Nanobody design against a helical surface of holo-[acyl-carrier-protein] synthase

A surface that mixes greasy side chains with charged ones poses an awkward problem: a binder must cover the former without stripping water from the latter, unless it offers a polar partner in return. The site here, on bacterial holo-[acyl-carrier-protein] synthase, was such a surface, mostly helical, with aromatic and aliphatic residues lying among lysines, an arginine and a glutamate. All structures and outcomes below were computed, with binding inferred from models of the complex and never measured.

Target sequence: MIRTGTDIVEVNRVRKIIKSYGNKFLSKIFTKAEIVYCNSQRDPAVHFAGKFSAKESIKKALSKEFRISSLKFNKLSILNDDNGRPYLDTNLFPISNLDISISHTKTHAISVAILSNA

Starting nanobody: QVQLQESGGGLVQAGGSLRLSCAASRSTLSEYPMNWYRQPPGMQRELVATILANGDTNYADSVKGRFTISRDRARNTVYLQMNSLKPEDTGVYYCNAELLRLPGLRIYNYWGQGTQVTVSS

A model of the two together, with the target as the first chain:
């Protein structure tokens, strides 16, 4: 059985939210590692949008297996490998068979999460 | 859930001052943008002042230099200091909180019931 989640996020909306709500808001959604990574990038809002989108997609893919309202966003961490490719930190959220992908433009970030049975 | 209660309104002569208060039911309100709006008699509600979560402020042109928005984090209260009041400032003043909720990054607006400010000549 394959379950999917997808999500699209406007980058400028995320940029405005970061400005209006500040660092306490960021810590509700993102881990410290994610915040450090995104702030190191040329346009942090693009990367925050991508990671937020990925977390929405993960929660959508997991909705049958977990109570979605009880899974906090900052209990998921989207890390980047040496090539910049995103992946879910399975030390923080132990799960096998969950894959993600993120793509973005200057204006939008989109993600997909795929949960597959063994 | 946020409940907002305005106070400090009343009758004041032109040139006078009033301080409005907006008390919130939750101690975390300092994490959200807070606004003061006013509704003059027979007119639409209009934005007067904003304080962002980081403390940055913005004002309508008609009140710049006369009004000051501030926040007391310990008392979970937002204030509007109104100086050099004019008859045109007459109206019902509303406190507003912009709560950001997940998922979807949805913004929910919470309003108080308003407090009347009347500026006589």
């Amino acid at each position: 059985m394959i379950r999917t989640g997808t999500d699209i996020v406007e980058v400028n909306r995320v940029r405005k939210i970061i400005k209006s709500y500040g660092n306490k808001f960021l810590s509700k959604i993102f881990t410290k590692a994610e915040i450090v990574y995104c702030n190191s990038q040329r346009d942090p809002a693009v990367h925050f949008a991508g990671k937020f989108s990925a977390k929405e997609s993960i929660k959508k893919a997991l909705s049958k297996e977990f109570r979605i309202s009880s899974l906090k966003f900052n209990k998921l961490s989207i890390l980047n490998d040496d090539n910049g490719r995103p992946y879910l930190d399975t030390n923080l959220f132990p799960i096998s068979n969950l894959d993600i992908s993120i793509s973005h433009t200057k204006t939008h970030a989109i993600s997909v999460a795929i949960l597959s049975n063994a | 859930q946020v409940q907002l209660q305005e106070s400090g309104g009343g009758l004041v002569q032109a040139g006078g001052s009033l301080r409005l208060s907006c008390a919130a039911s939750r101690s975390t309100l300092s994490e959200y943008p807070m606004n003061w709006y006013r509704q003059p008699p027979g007119m639409q509600r209009e934005l007067v002042a904003t304080i962002l979560a980081n403390g940055d402020t913005n004002y309508a042109d008609s009140v710049k230099g006369r009004f000051t928005i501030s926040r007391d984090r310990a008392r979970n209260t937002v204030y509007l200091q109104m100086n050099s009041l004019k008859p045109e400032d007459t109206g019902v003043y509303y406190c507003n909180a912009e709560l950001l909720r997940l998922p979807g990054l949805r913004i929910y607006n919470y309003w108080g019931q308003g407090t009347q400010v009347t500026v006589s000549s």

Positions are numbered sequentially along each chain, not by an antibody scheme. In the starting model, the nanobody's CDR1 and CDR2 sat around target S20 and Y21, while CDR3 reached across target I17, F25, I29, F52 and F73. This design served as the first lead, and each variant was built on the current lead and compared with it.

1. The first mutation was L to P at position 105, in CDR3. The leucine had packed against target I17, F25 and F52, with its backbone hydrogen-bonded to target R13. Honestly, the mutant looked like a large step backward in predicted binding, and it was dropped. No reliable binding pose emerged. Proline has less reach than leucine and restricts the backbone, so it probably disturbed both the packing and the loop shape.

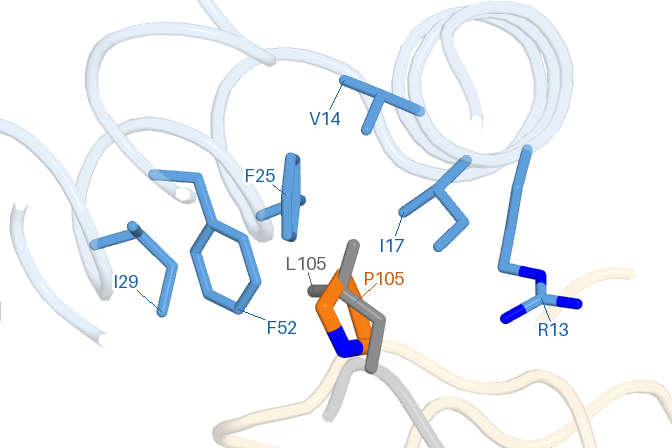
L to P at position 105 near target R13, I17, F25 and F52, with the old side chain in gray, the new one in orange and target residues in blue. In every panel, a dashed line is a polar contact in that particular model; only those that persist from model to model count as bonds in the text.

2. Next came E to D at position 31, in CDR1, with N to E at position 54, in CDR2. E31 had formed a salt bridge with target K28, whereas N54 had no consistent contact. This variant gained predicted affinity and became the current lead. D31 paired with target K24, and E54 lay against target G22 and hydrogen-bonded to the backbone of N23. Carboxylates plausibly suited this lysine-rich edge, although the gain could not be assigned to either mutation alone.

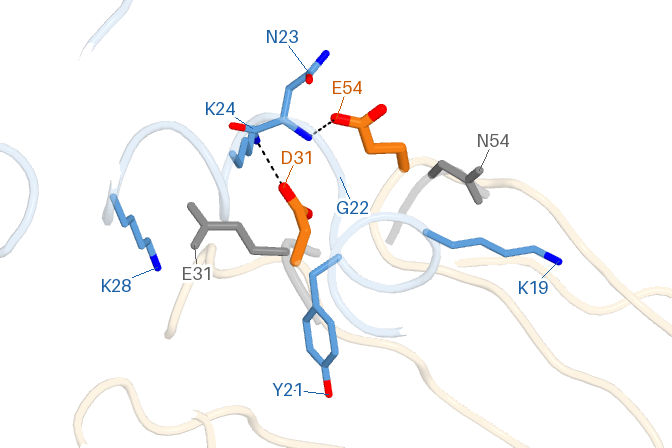
E to D at position 31 and N to E at position 54, with target G22, N23, K24 and K28.

3. This variant combined D to G at position 31 with Y to L at position 32. The aspartate had paired with target K24, and the tyrosine had rested on target Y21. The modeled complex suggested looser binding, so the lead stood. Both new residues only grazed Y21. Losing the ion pair, the aromatic packing or both could have accounted for the decline.

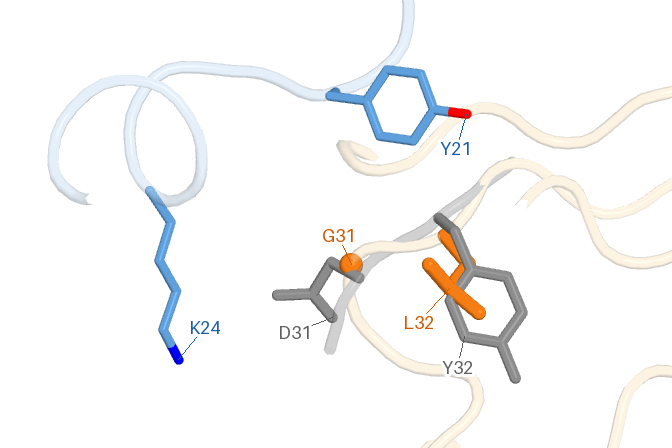
D to G at position 31 and Y to L at position 32, beside target Y21 and K24.

4. D to Y at position 31 was paired with L to V at position 105, replacing the partner of target K24 and the leucine on target I17, F25 and F52. Put simply, the binder was expected to stick far less tightly, and neither mutation was kept. The model could not place it with confidence. Tyrosine lacks the charge and valine is shorter than leucine, but their effects could not be separated.

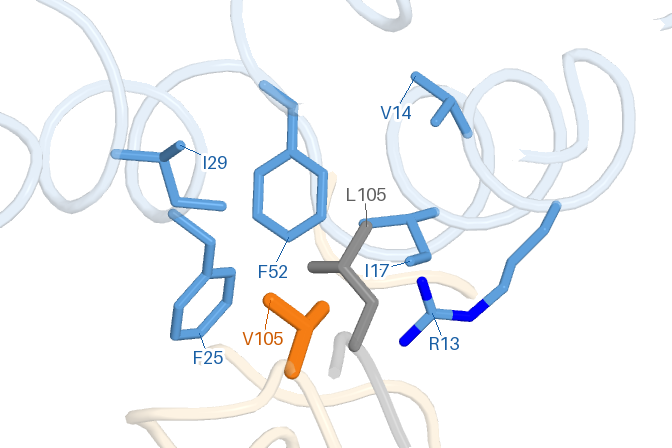
L to V at position 105, with target R13, I17, F25 and F52.

5. The mutations here were Y to P at position 32 and L to I at position 100, in CDR3. Y32 had touched target Y21, and L100 had packed against target I17, Y21 and F25. Predicted binding suffered, and the lead was unchanged. Both replacements kept those partners, and new contacts appeared, including a backbone hydrogen bond from I100 to Y21 and a salt bridge from binder E98 to target K16. However, binder D31 lost its salt bridge to K24, suggesting that the interface had shifted at some cost.

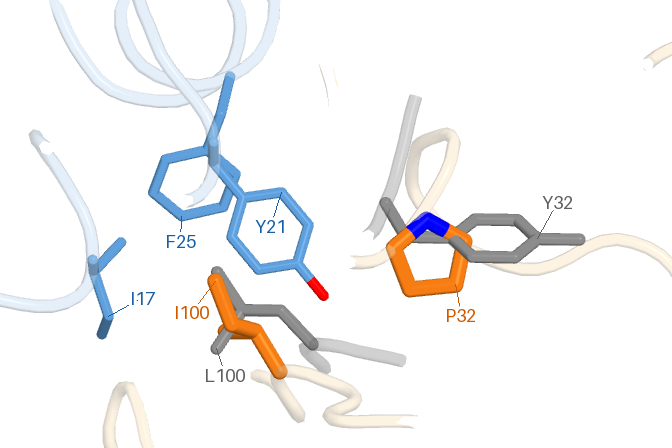
L to I at position 100 and Y to P at position 32, against target I17, Y21 and F25.

6. L to P at position 99 replaced a CDR3 residue that only brushed target Y21. The mutant looked much worse in the prediction and was set aside. It gave no dependable pose. So slight a contact could hardly explain this; more likely, proline distorted the backbone between binder E98 and L100, both of which engaged Y21.

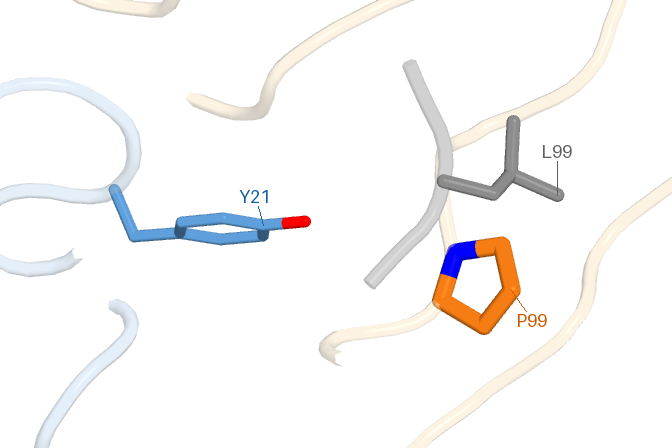
L to P at position 99, next to target Y21.

7. D to Q at position 31 exchanged the salt-bridge partner of target K24 for a neutral amide. The variant lost predicted affinity and was not retained. Q31 made only glancing contact with target Y21 and K24. As a lone mutation, it gave more direct evidence that the negative charge mattered here, although the side chain also grew longer.

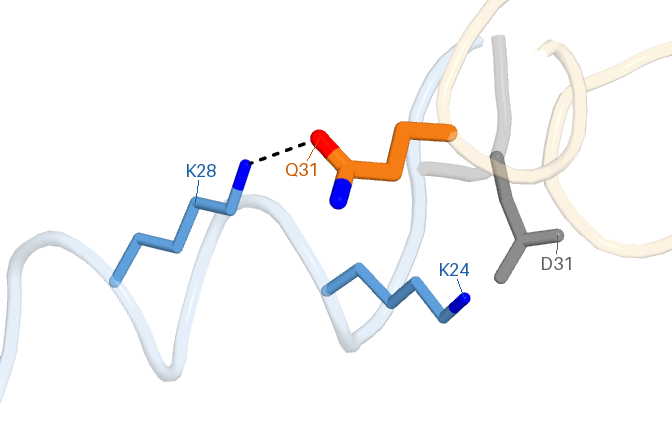
D to Q at position 31, with target K24 and K28.

8. P to S at position 103 altered a CDR3 residue that, in the current lead, scarcely touched target E56. The model suggested tighter binding, and this variant became the new lead. Serine itself only skimmed target E56 and F73, but neighboring binder L102 gained packing against target F25 and K28. Removing the proline ring may have let the loop settle and seat that leucine better.

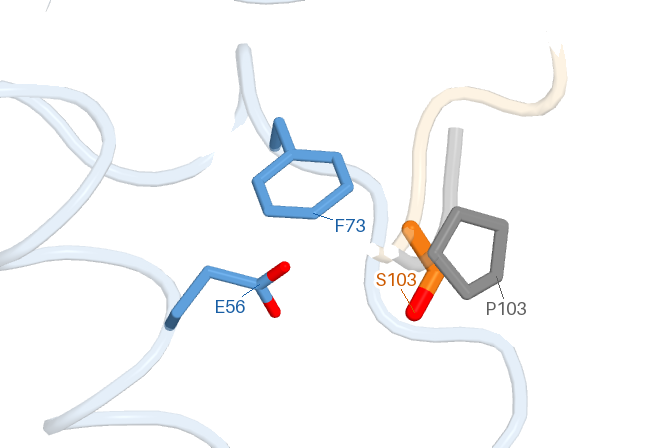
P to S at position 103, near target E56 and F73.

9. E to I at position 54 replaced the glutamate that lay on target G22 and N23 and hydrogen-bonded to the N23 backbone. The binder was predicted to hold less tightly, so the glutamate stayed. Isoleucine made only faint contacts along target K19 to G22. Its side chain cannot hydrogen-bond, which probably made it a poor match for exposed backbone.

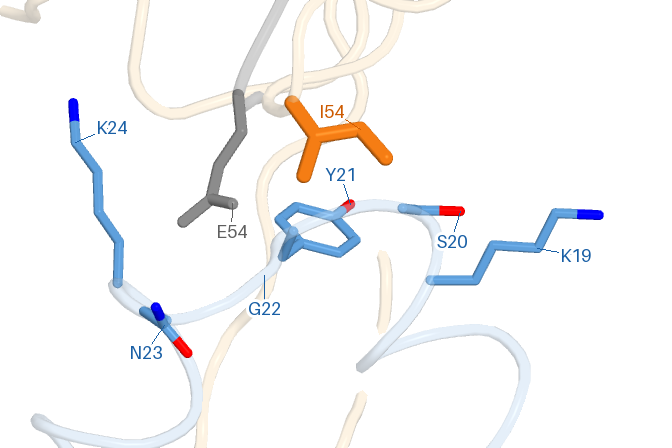
E to I at position 54, alongside target K19 through K24.

10. G to W at position 104 put a large ring on a CDR3 residue whose backbone hydrogen-bonded to target R13 and E56. Computed binding worsened, and the mutation was discarded. The hydrogen bonds survived and tryptophan added packing on target K60, so the contacts did not explain the loss. The loop may have relied on the conformational freedom of glycine.

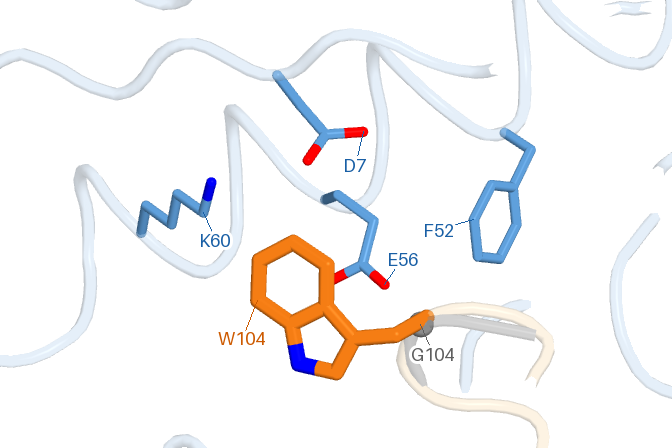
G to W at position 104, with target F52, E56 and K60.

11. P to H at position 33, in CDR1, came with L to D at position 99. The proline had packed on target S20 and Y21, while the leucine had lightly touched Y21. This looked like a major setback for predicted binding, and the lead remained. No convincing pose was found. Histidine may have crowded the target helix, or aspartate may have unsettled CDR3.

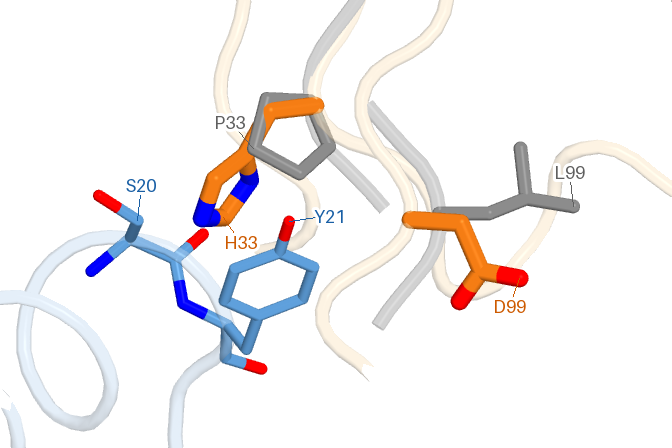
P to H at position 33 and L to D at position 99, laid onto the earlier design's pose beside target S20 and Y21.

12. E to H at position 54 again changed the residue that gripped target G22 and N23. The variant lost modeled affinity and was passed over. Histidine instead hydrogen-bonded to the backbone of target K19 and packed on Y21. Binder L100 gained a backbone hydrogen bond to Y21, while L105 lost its bond to target R13. Hydrogen bonding alone was apparently insufficient at position 54, where glutamate's charge or reach seemed to count.

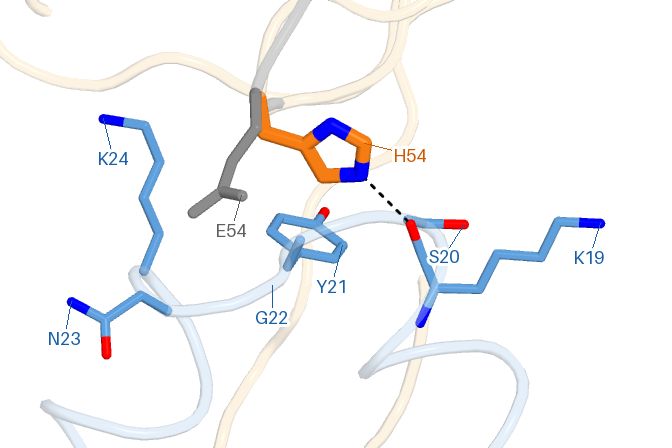
E to H at position 54, with target K19, Y21, G22 and N23.

13. S to A at position 103 was combined with I to D at position 107, both in CDR3. The serine had grazed target E56 and F73, and the isoleucine had grazed target I17 and Y21. The calculation pointed to much looser binding, and neither was adopted. The pose could not be established. A carboxylate beside those hydrophobic residues was a plausible cause, but alanine could not be cleared.

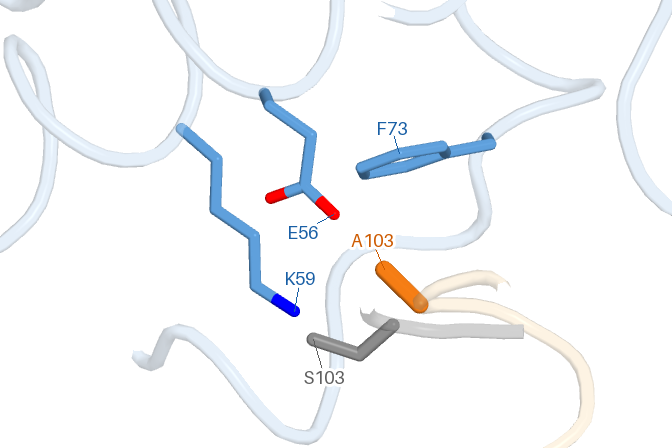
S to A at position 103, near target E56, K59 and F73.

14. L to V at position 100 shortened the side chain lying on target I17, Y21 and F25. Put simply, the binder was expected to stick less well, and leucine was retained. Valine kept those partners and added a backbone hydrogen bond to Y21, while binder E98 reached target K16. But binder D31 lost target K24, and E54 gave up packing on N23 while bonding to the K24 backbone. The branching close to valine's backbone may have nudged the whole binder.

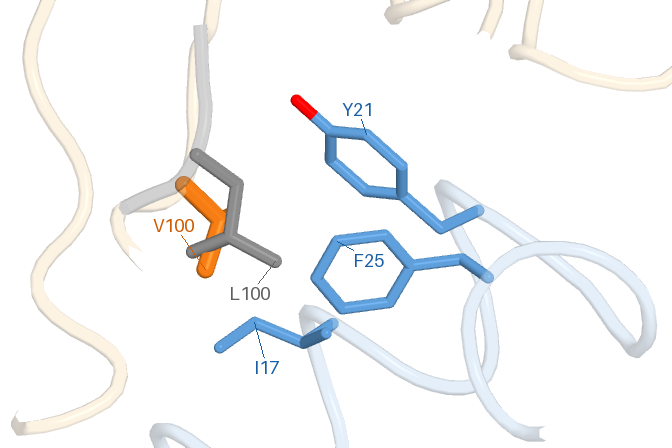
L to V at position 100, against target I17, Y21 and F25.

15. A to R at position 53, in CDR2, accompanied L to Y at position 105. A53 had packed on target Y21 and shared a backbone-to-backbone hydrogen bond with S20; L105 had contacted target R13, I17, F25 and F52. Predicted binding suffered badly, leaving the lead in place. No trustworthy pose resulted. Both mutations added bulk at close contacts, and either might have prevented the surfaces from meeting.

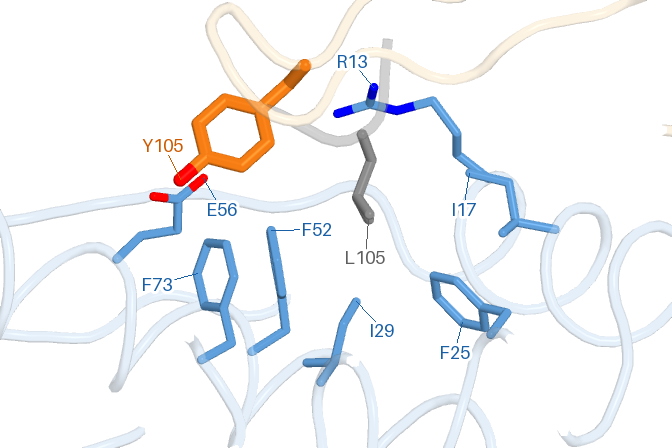
L to Y at position 105, laid onto the earlier design's pose among target R13, I17, F25 and F52.

16. L to D at position 102 put a charge in place of the leucine that packed on target F25, K28, I29 and F73. The mutant looked far poorer in the model and was rejected. Aspartate formed a salt bridge with K28, but the hydrophobic packing vanished. Binder G104 also lost its hydrogen bond to target E56, and E54 its packing on N23. The ion pair apparently could not pay for the lost nonpolar contact.

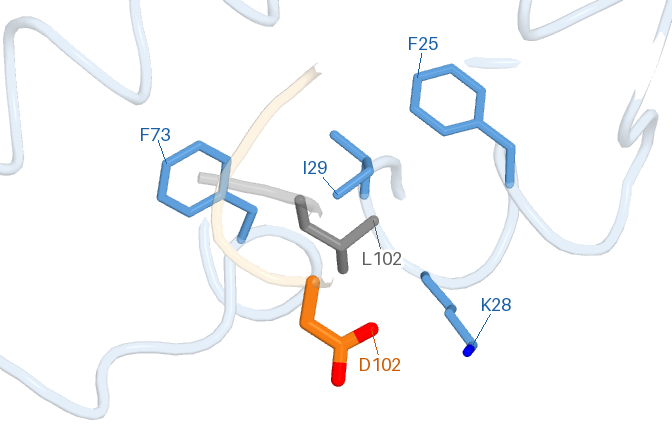
L to D at position 102, with target F25, K28, I29 and F73.

17. L to I at position 100 was now tried alone, at the contact with target I17, Y21 and F25. The variant lost a great deal of predicted affinity and was not carried forward. Isoleucine kept those partners and gained much the same polar contacts as valine had. Meanwhile, binder D31, E54 and L102 lost packing on target K24, N23 and K28, respectively. This again suggested that branching next to the backbone displaced the surrounding interface, though it did not explain the size of the drop.

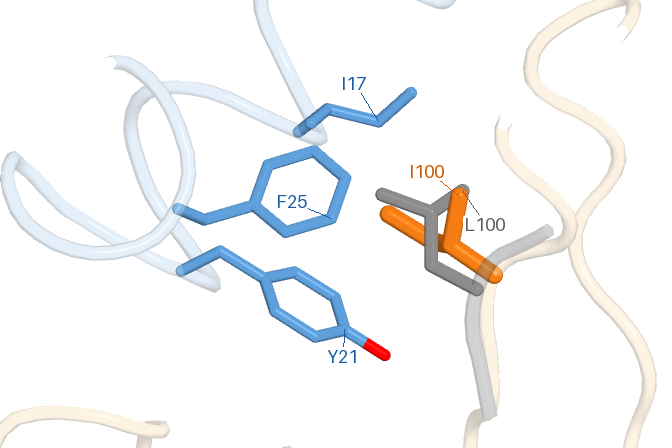
L to I at position 100, with target I17, Y21 and F25.

18. I to H at position 107 changed a residue in marginal contact with target I17 and Y21. The modeled complex suggested much weaker binding, so isoleucine stayed. Histidine actually packed more fully on both residues, leaving the result unexplained by contacts. A polar group may be costly there, which would also fit the earlier aspartate variant.

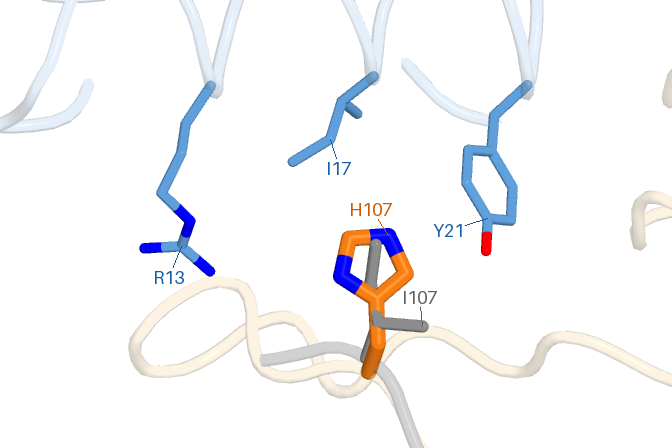
I to H at position 107, near target R13, I17 and Y21.

The best design was variant 8, carrying E to D at position 31, N to E at position 54 and P to S at position 103. Its predicted binding was far better than that of the start, and its interface was modeled with confidence, with D31 pairing with both target K24 and K28.

Final nanobody: QVQLQESGGGLVQAGGSLRLSCAASRSTLSDYPMNWYRQPPGMQRELVATILAEGDTNYADSVKGRFTISRDRARNTVYLQMNSLKPEDTGVYYCNAELLRLSGLRIYNYWGQGTQVTVSS

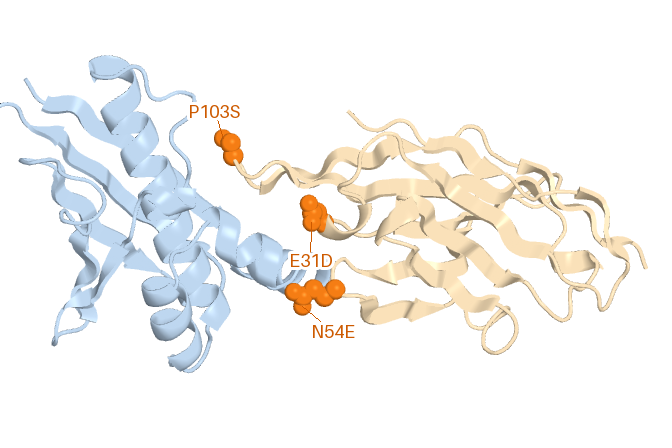
The whole final complex, with the target in pale blue, the binder in pale orange and side chains that differ from the start as orange spheres.

For this target, the predictions favored a hydrophobic core of binder leucines at positions 100, 102 and 105, covering target I17, Y21, F25, I29, F52 and F73. They favored glycine at binder position 104, its backbone bonded to target R13 and E56, and serine over proline at 103. Acidic residues did best at the rim, with binder D31 facing the target lysines and E54 meeting the backbone of target N23. Binder Y32, P33, L52, A53 and E98 held target S20 and Y21, although none was tested alone.

The models argued against proline at binder positions 99 and 105, valine or isoleucine at 100, a negative charge at 102, bulk at 104, polar residues at 107, and removal of either rim carboxylate. An added salt bridge or hydrogen bond did not improve predicted binding when it came at the expense of the existing fit.